The target was the ATP-cone domain of the transcriptional repressor NrdR from Xylella fastidiosa.

Target sequence: PVIIKKDGGREAFDGRKLRTSFDRALQKRPVAEERIEMAMRAVIHRLRMAGEREVPSIVVGECVMAELRKLDHVGYVRFASVYRSFQDVAD

Starting minibinder sequence: MSEAEEAQAKRWIKVAIYVIQEFAREAKEGKISKEELKRTASILFTDILSTFPGLSLQTIKETYEELKKLGLGEIAEGFLEVRRRLKAMQ

Predicted structure:
């Protein structure tokens, strides 16, 4: 799908950028490669099941945050701190 | 450090407190131990304080006070202990 960024910019979905997001959040964290790959597949699956041609980047970020919460709380905090407002996280 | 970096650190702290509150509820329900709660909080605080070593004293004080207001006094003391430990390593 096409990703609509917060600034209005558009880009094609890129699995490499998704992997980079997980890698940055999980830098030096003890999370097995296979768990990261499964989490990436879960994100892609959820986006495909939604069936939308265009997806806001915030929706992608929410999917990533949901997976990171299951993988590693440090990774979740790091990612959520960049991707969401404080109020969105608090709820 | 810059105002932008300070604001970023505060967002990390807010998210960490949210996670710690969820763990505190689980500890009250007996789903995790009190020691596991303290360990998780220590890991989160260490990551934040090592990432933002120039964090202002005002933000440190505000974080401590917020944790106490939330009924997390032991966690608040742990936050200060992590800070002291990291400062000693400099």
């Amino acid at each position: 799908p096409v990703i609509i960024k917060k600034d209005g910019g558009r880009e094609a979905f890129d699995g490499r950028k998704l992997r980079t997001s997980f890698d940055r959040a999980l830098q030096k964290r003890p999370v097995a490669e296979e768990r990261i790959e499964m989490a990436m597949r879960a994100v892609i699956h959820r986006l495909r099941m939604a069936g939308e041609r265009e997806v806001p980047s915030i929706v992608v970020g929410e999917c990533v945050m949901a997976e990171l919460r299951k993988l590693d709380h440090v990774g979740y905090v790091r990612f959520a701190s960049v991707y969401r407002s404080f109020q969105d996280v608090a709820d | 450090m810059s105002e932008a970096e300070e604001a970023q650190a505060k967002r990390w702290i807010k998210v960490a407190i949210y996670v710690i509150q969820e763990f505190a509820r689980e500890a009250k329900e007996g789903k995790i131990s009190k020691e596991e709660l303290k360990r998780t909080a220590s890991i989160l605080f260490t990551d934040i304080l090592s990432t933002f070593p120039g964090l202002s004293l005002q933000t440190i004080k505000e974080t401590y006070e917020e944790l106490k207001k939330l009924g997390l006094g032991e966690i608040a003391e742990g936050f200060l202990e992590v800070r002291r430990r990291l400062k000693a390593m400099q």

All structures and outcomes described here were predicted by computation, and none was tested by experiment.

## Variant 1: K14R

The starting design served as the first reference. In its first helix, K14 lay against the target's F86 and was replaced by arginine. The variant ranked about the same. R14 formed a salt bridge with the target's D88 in place of the packing contact, which suggests an exchange of interactions of similar worth. Lysine was retained.

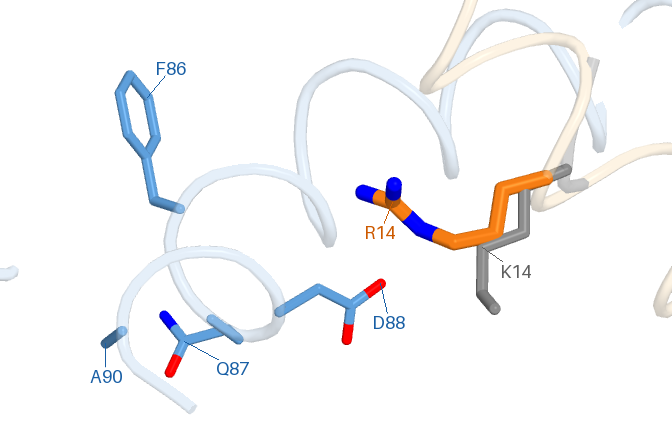
K14R, with the old side chain in gray, the new one in orange, and target residues F86, Q87, D88 and A90 in blue. In every panel, a dashed line is a polar contact in that particular model; the discussion ignores those that don't recur across predictions.

## Variant 2: V19I

V19, also in the binder's first helix, rested on the target's Y76. The replacement V19I added a methylene group to this branched side chain. The calculation disfavored it, and valine stayed. The binder could not be placed reliably on the target, so there were no new contacts to interpret. One possibility is that the site left little room for a larger residue.

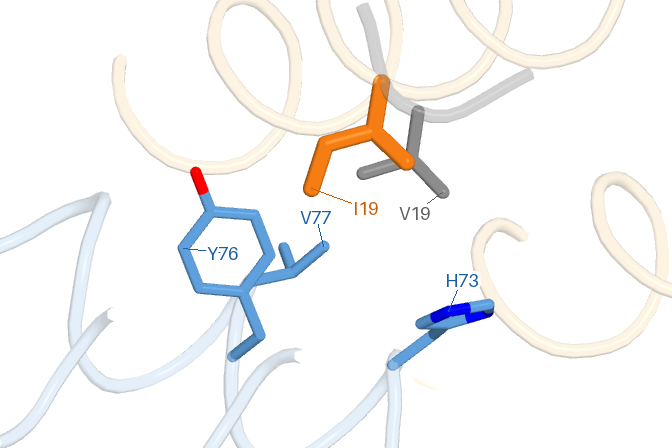
V19I beside target residues H73, Y76 and V77.

## Variant 3: V15M

The binder's V15 sat in the first helix against V77, A80 and S81 on a target helix. Replacing it with methionine left the ranking essentially unchanged. M15 preserved those contacts and also reached the target's R84. The site apparently tolerated a longer, flexible nonpolar chain without profiting from it, and the reference kept valine.

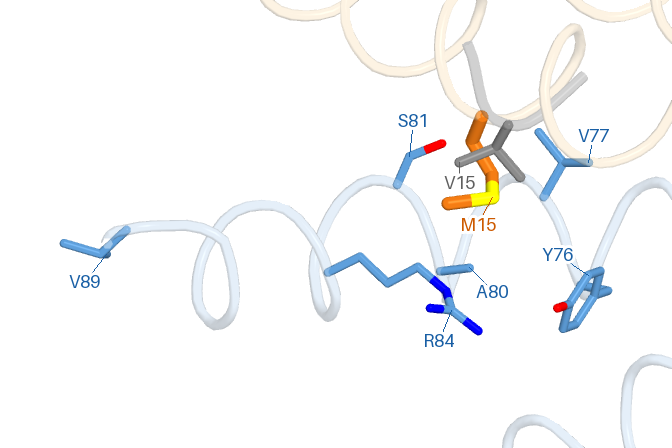
V15M among target residues Y76, V77, A80, S81, R84 and V89.

## Variant 4: Y18E

Y18, in the binder's first helix, only grazed the target's Y76 and D91. With the replacement Y18E, the design ranked higher and became the reference. E18 formed a salt bridge with the target's R84, and the binder's R11 gained a contact with the target's S85. The likely benefit was that a loosely engaged aromatic ring gave way to a carboxylate with a complementary charge within reach.

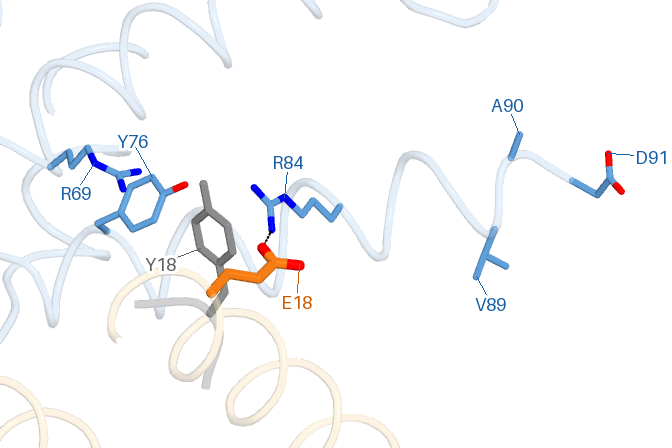
Y18E with target residues R69, Y76, R84, V89, A90 and D91.

## Variant 5: E18W

E18W put a large indole ring in place of the binder glutamate paired with the target's R84. This variant ranked lower and was set aside. W18 made only marginal contact with R84, and the binder's V15 lost its packing against the target's S81. Tryptophan can stack on arginine, but here it seemed to offer little in return for the lost salt bridge.

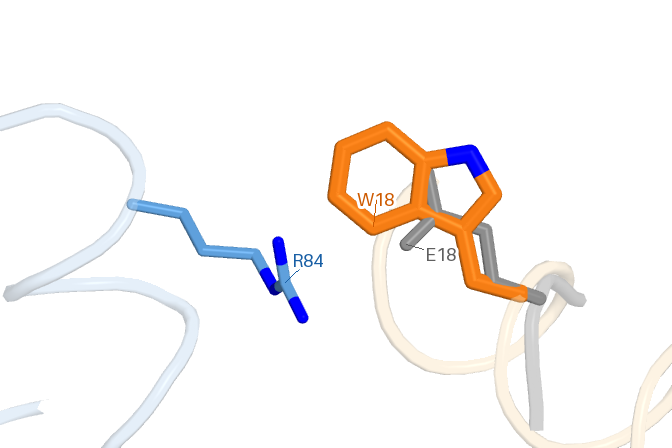
E18W next to the target's R84.

## Variant 6: D47W

In the binder's second helix, D47 lay against the target's V74 and formed a salt bridge with its R78. Replacement by tryptophan was strongly disfavored by the calculation, and aspartate was kept. No dependable binding arrangement emerged. Loss of the negative charge and the bulk of the ring could both have contributed, and this variant did not separate them.

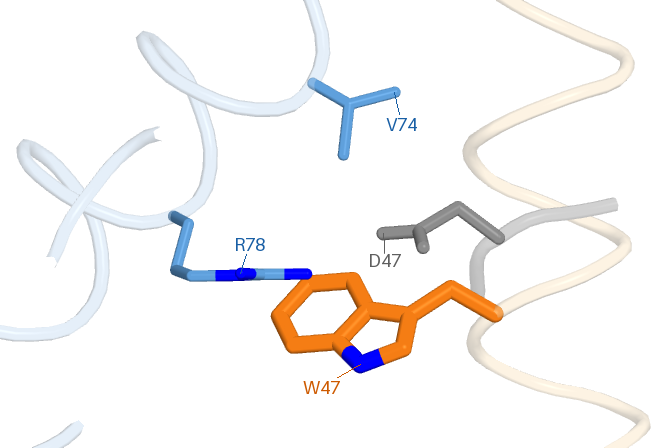
D47W with target residues V74 and R78.

## Variant 7: E18I

The binder's E18, still the partner of the target's R84, was changed to the branched, nonpolar isoleucine. The result ranked worse than the reference, which kept glutamate. I18 scarcely reached R84. As with tryptophan, the probable cost was the missing charge pair, for which a hydrocarbon side chain had no equivalent.

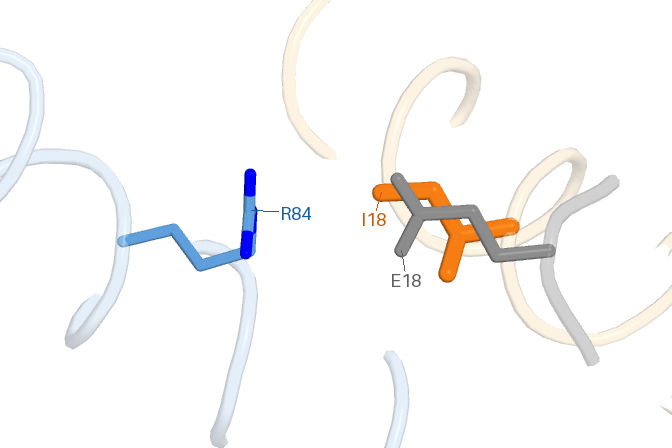
E18I beside the target's R84.

## Variant 8: E22D

E22, a turn further along the binder's first helix, formed a salt bridge with the target's R69. E22D shortened the side chain while preserving its charge. The calculation neither favored nor disfavored it, and it was not carried forward. D22 still paired with R69, and the binder's W12 gained a hydrogen bond to the target's S81. Either acid seemed able to span this gap.

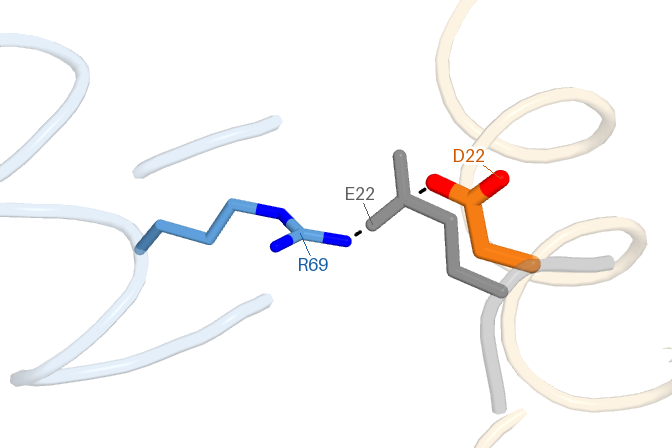
E22D and the target's R69.

## Variant 9: D47E

D47E lengthened the binder's acidic side chain that touched V74 and paired with R78 on the target. The variant ranked lower, so aspartate remained. E47 nevertheless kept both interactions, while the binder's W12 and T40 gained contacts with the target's V77 and H73, respectively. The contacts did not explain the decline. The longer chain may have been strained in reaching the same partners.

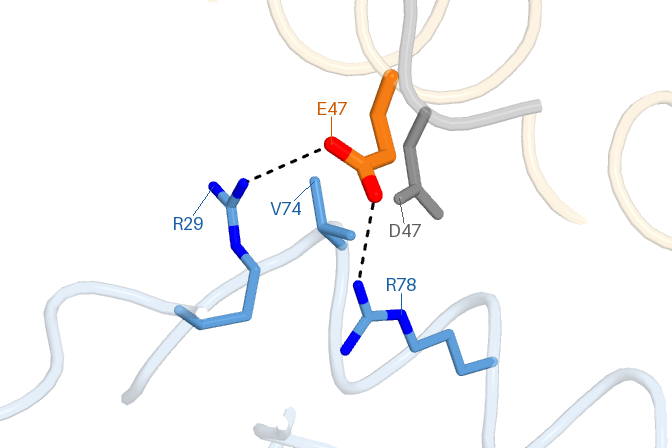
D47E near target residues R29, V74 and R78.

## Variant 10: T40I

T40, in the binder's second helix, lightly brushed the target's H73. The replacement T40I exchanged its hydroxyl for an ethyl group. It ranked far worse and was dropped. The modelled complex was too uncertain to reveal a cause, though the position may have needed a small or polar side chain. A residue with little direct contact was thus not necessarily free to vary.

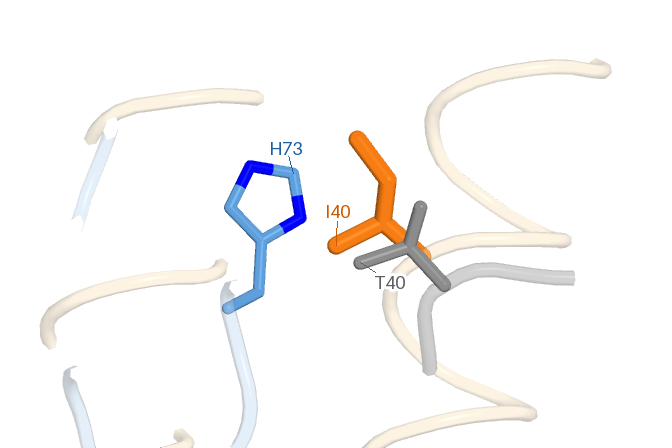
T40I beside the target's H73.

## Variant 11: E18L

Leucine, similar in size to glutamate but uncharged, replaced the binder's E18 opposite its salt-bridge partner, the target's R84. E18L was disfavored by the calculation and was not adopted. L18 made only glancing contact with the arginine. Tyrosine, tryptophan, isoleucine and leucine had now all ranked below glutamate, pointing to charge as the useful property at this position.

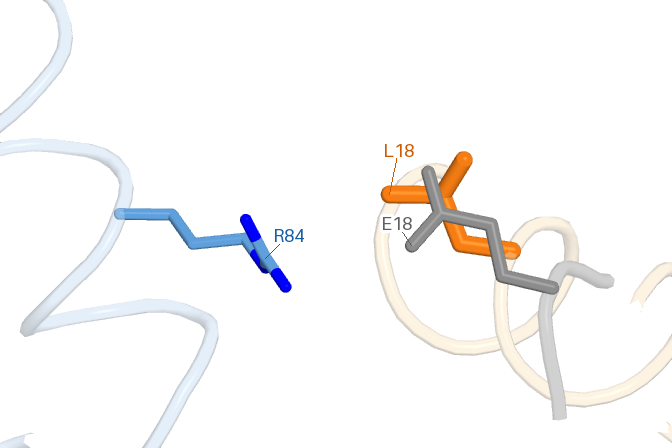
E18L with the target's R84.

## Variant 12: F23N

The ring of F23, in the binder's first helix, leaned on the target's H73. F23N substituted a smaller, polar amide. This variant ranked better and became the reference, with Y18E retained. N23 hardly touched H73, but the binder's T40 now packed against that histidine, and its W12 formed a hydrogen bond with the target's S81. Removing the ring may have let the helices settle more comfortably on the target. Each gained contact had also appeared in a variant that did not improve, so neither was a sufficient explanation alone.

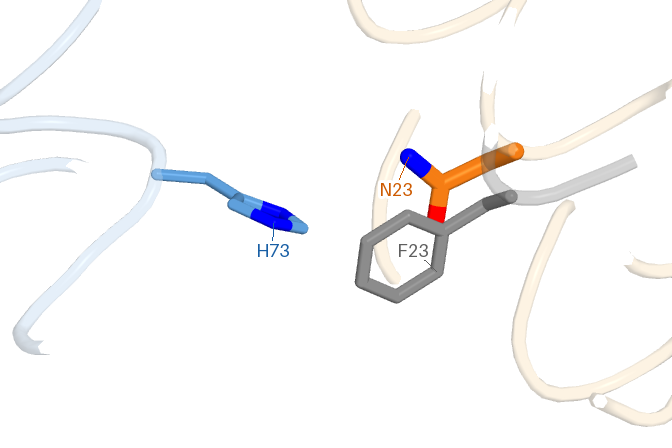
F23N next to the target's H73.

## Variant 13: V19A

In the new reference, the binder's V19 contacted both H73 and Y76 of the target. V19A trimmed it to a methyl group. The design ranked far lower, and valine was retained. No trustworthy placement of the binder was obtained, but alanine plausibly left a gap against the target's rings. Taken with V19I on the starting design, this suggested a site closely matched to valine in size.

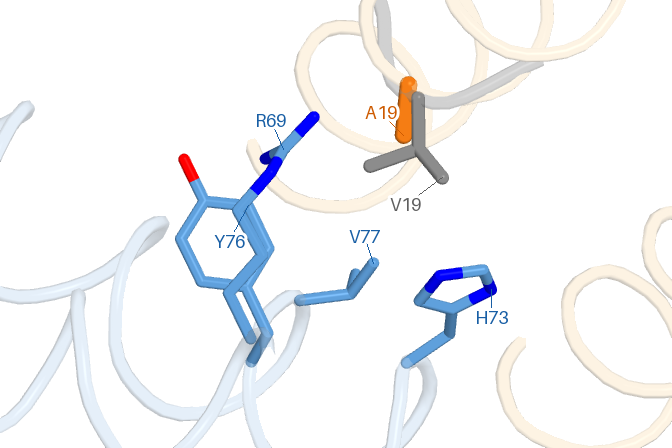
V19A, superimposed on the earlier design's pose, with target residues R69, H73, Y76 and V77.

## Variant 14: W12Q

W12, in the binder's first helix, lay against the target's R78 and S81 and was hydrogen-bonded to the serine. Its replacement by glutamine was favored by the calculation and joined Y18E and F23N in the reference. Q12 packed against the target's V77 and S81, while the binder's Q8 now supplied a hydrogen bond to S81. The slimmer side chain may have fitted the target helix better and allowed its neighbor to take over the polar role.

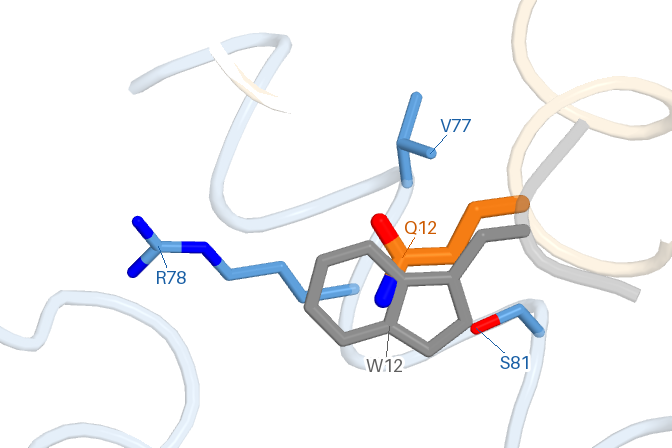
W12Q among target residues V77, R78 and S81.

## Variant 15: D47L

The binder's D47 still touched V74 and paired with R78 on the target. D47L kept a similar branching pattern but removed the charge. The variant ranked far worse and was discarded, and its position on the target could not be modelled with confidence. Since leucine, like the much larger tryptophan, fared badly, loss of the salt bridge was the likelier common cause. The milder penalty for glutamate agreed with that reading.

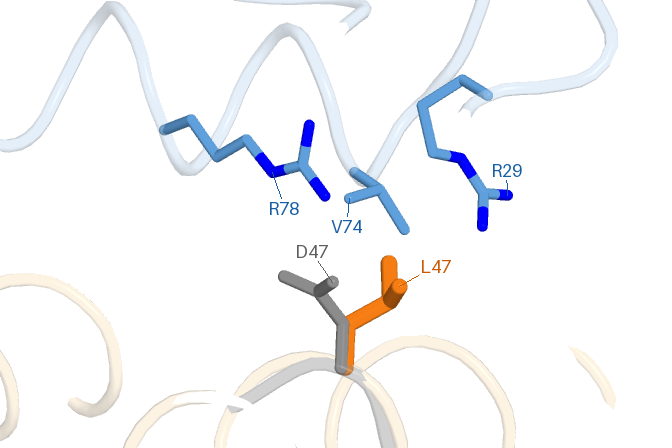
D47L, overlaid on the earlier design's pose, with target residues R29, V74 and R78.

## Variant 16: I43R

I43, in the binder's second helix, made slight contact with the target's V74 and with R29 in a target loop. With arginine in its place, the design ranked about level with the reference, which kept isoleucine. R43 brought its positive charge close to that of R29. Any repulsion may have been softened by solvent and by the flexibility of both side chains.

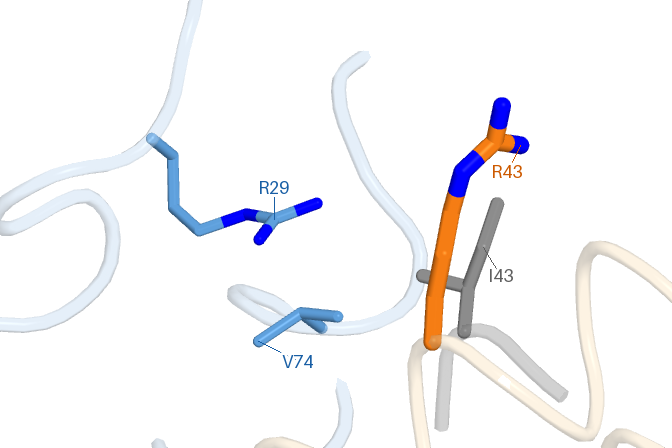
I43R near target residues R29 and V74.

## The best design

The best design carried W12Q, Y18E and F23N. It ranked far higher than the starting design, and its interface was predicted with confidence.

Final sequence: MSEAEEAQAKRQIKVAIEVIQENAREAKEGKISKEELKRTASILFTDILSTFPGLSLQTIKETYEELKKLGLGEIAEGFLEVRRRLKAMQ

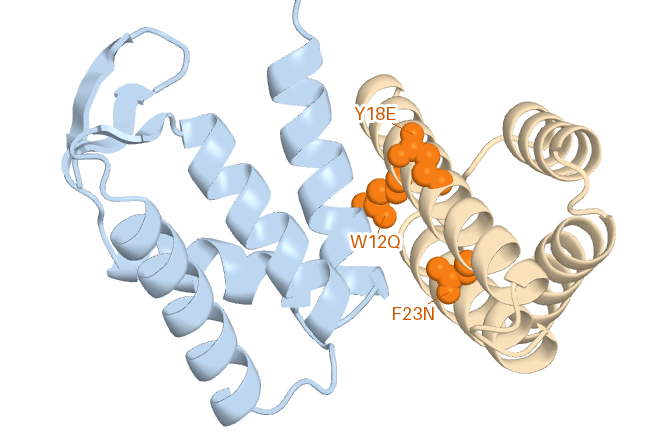
The whole final complex, with the target in pale blue, the binder in pale orange, and the side chains that differ from the start as orange spheres.

## What the target favored

The predictions favored a binder that covered the target's helical surface from H73 to S81 with aliphatic side chains. The binder's V15, A16 and V19 provided these from the first helix, and L44 from the second lay against the target's H73, V74 and V77. Binder position 19 did best with valine, whereas position 15 also accepted methionine. A16 and L44 were not varied, so their roles were inferred from contacts alone.

Around this patch, the predictions favored acidic binder residues facing target arginines: E18 with R84, E22 with R69, and D47 with R78. Position 18 preferred glutamate to every uncharged residue tried, position 22 took either acid, and position 47 called specifically for aspartate. At binder positions 12 and 23, glutamine and asparagine ranked above the original aromatic residues. The binder's Q8, R11 and T40 completed the interface at the target's S81, S85 and H73, respectively.

On this evidence, the changes most to be avoided in the binder were a hydrophobic residue at position 47, alanine at 19 and isoleucine at 40. Lengthening V19 or D47, or giving up the charge of E18, carried smaller but clear penalties. Added hydrophobic bulk never improved the ranking, and the predictions instead favored a closely fitted nonpolar center bordered by polar side chains and complementary charges.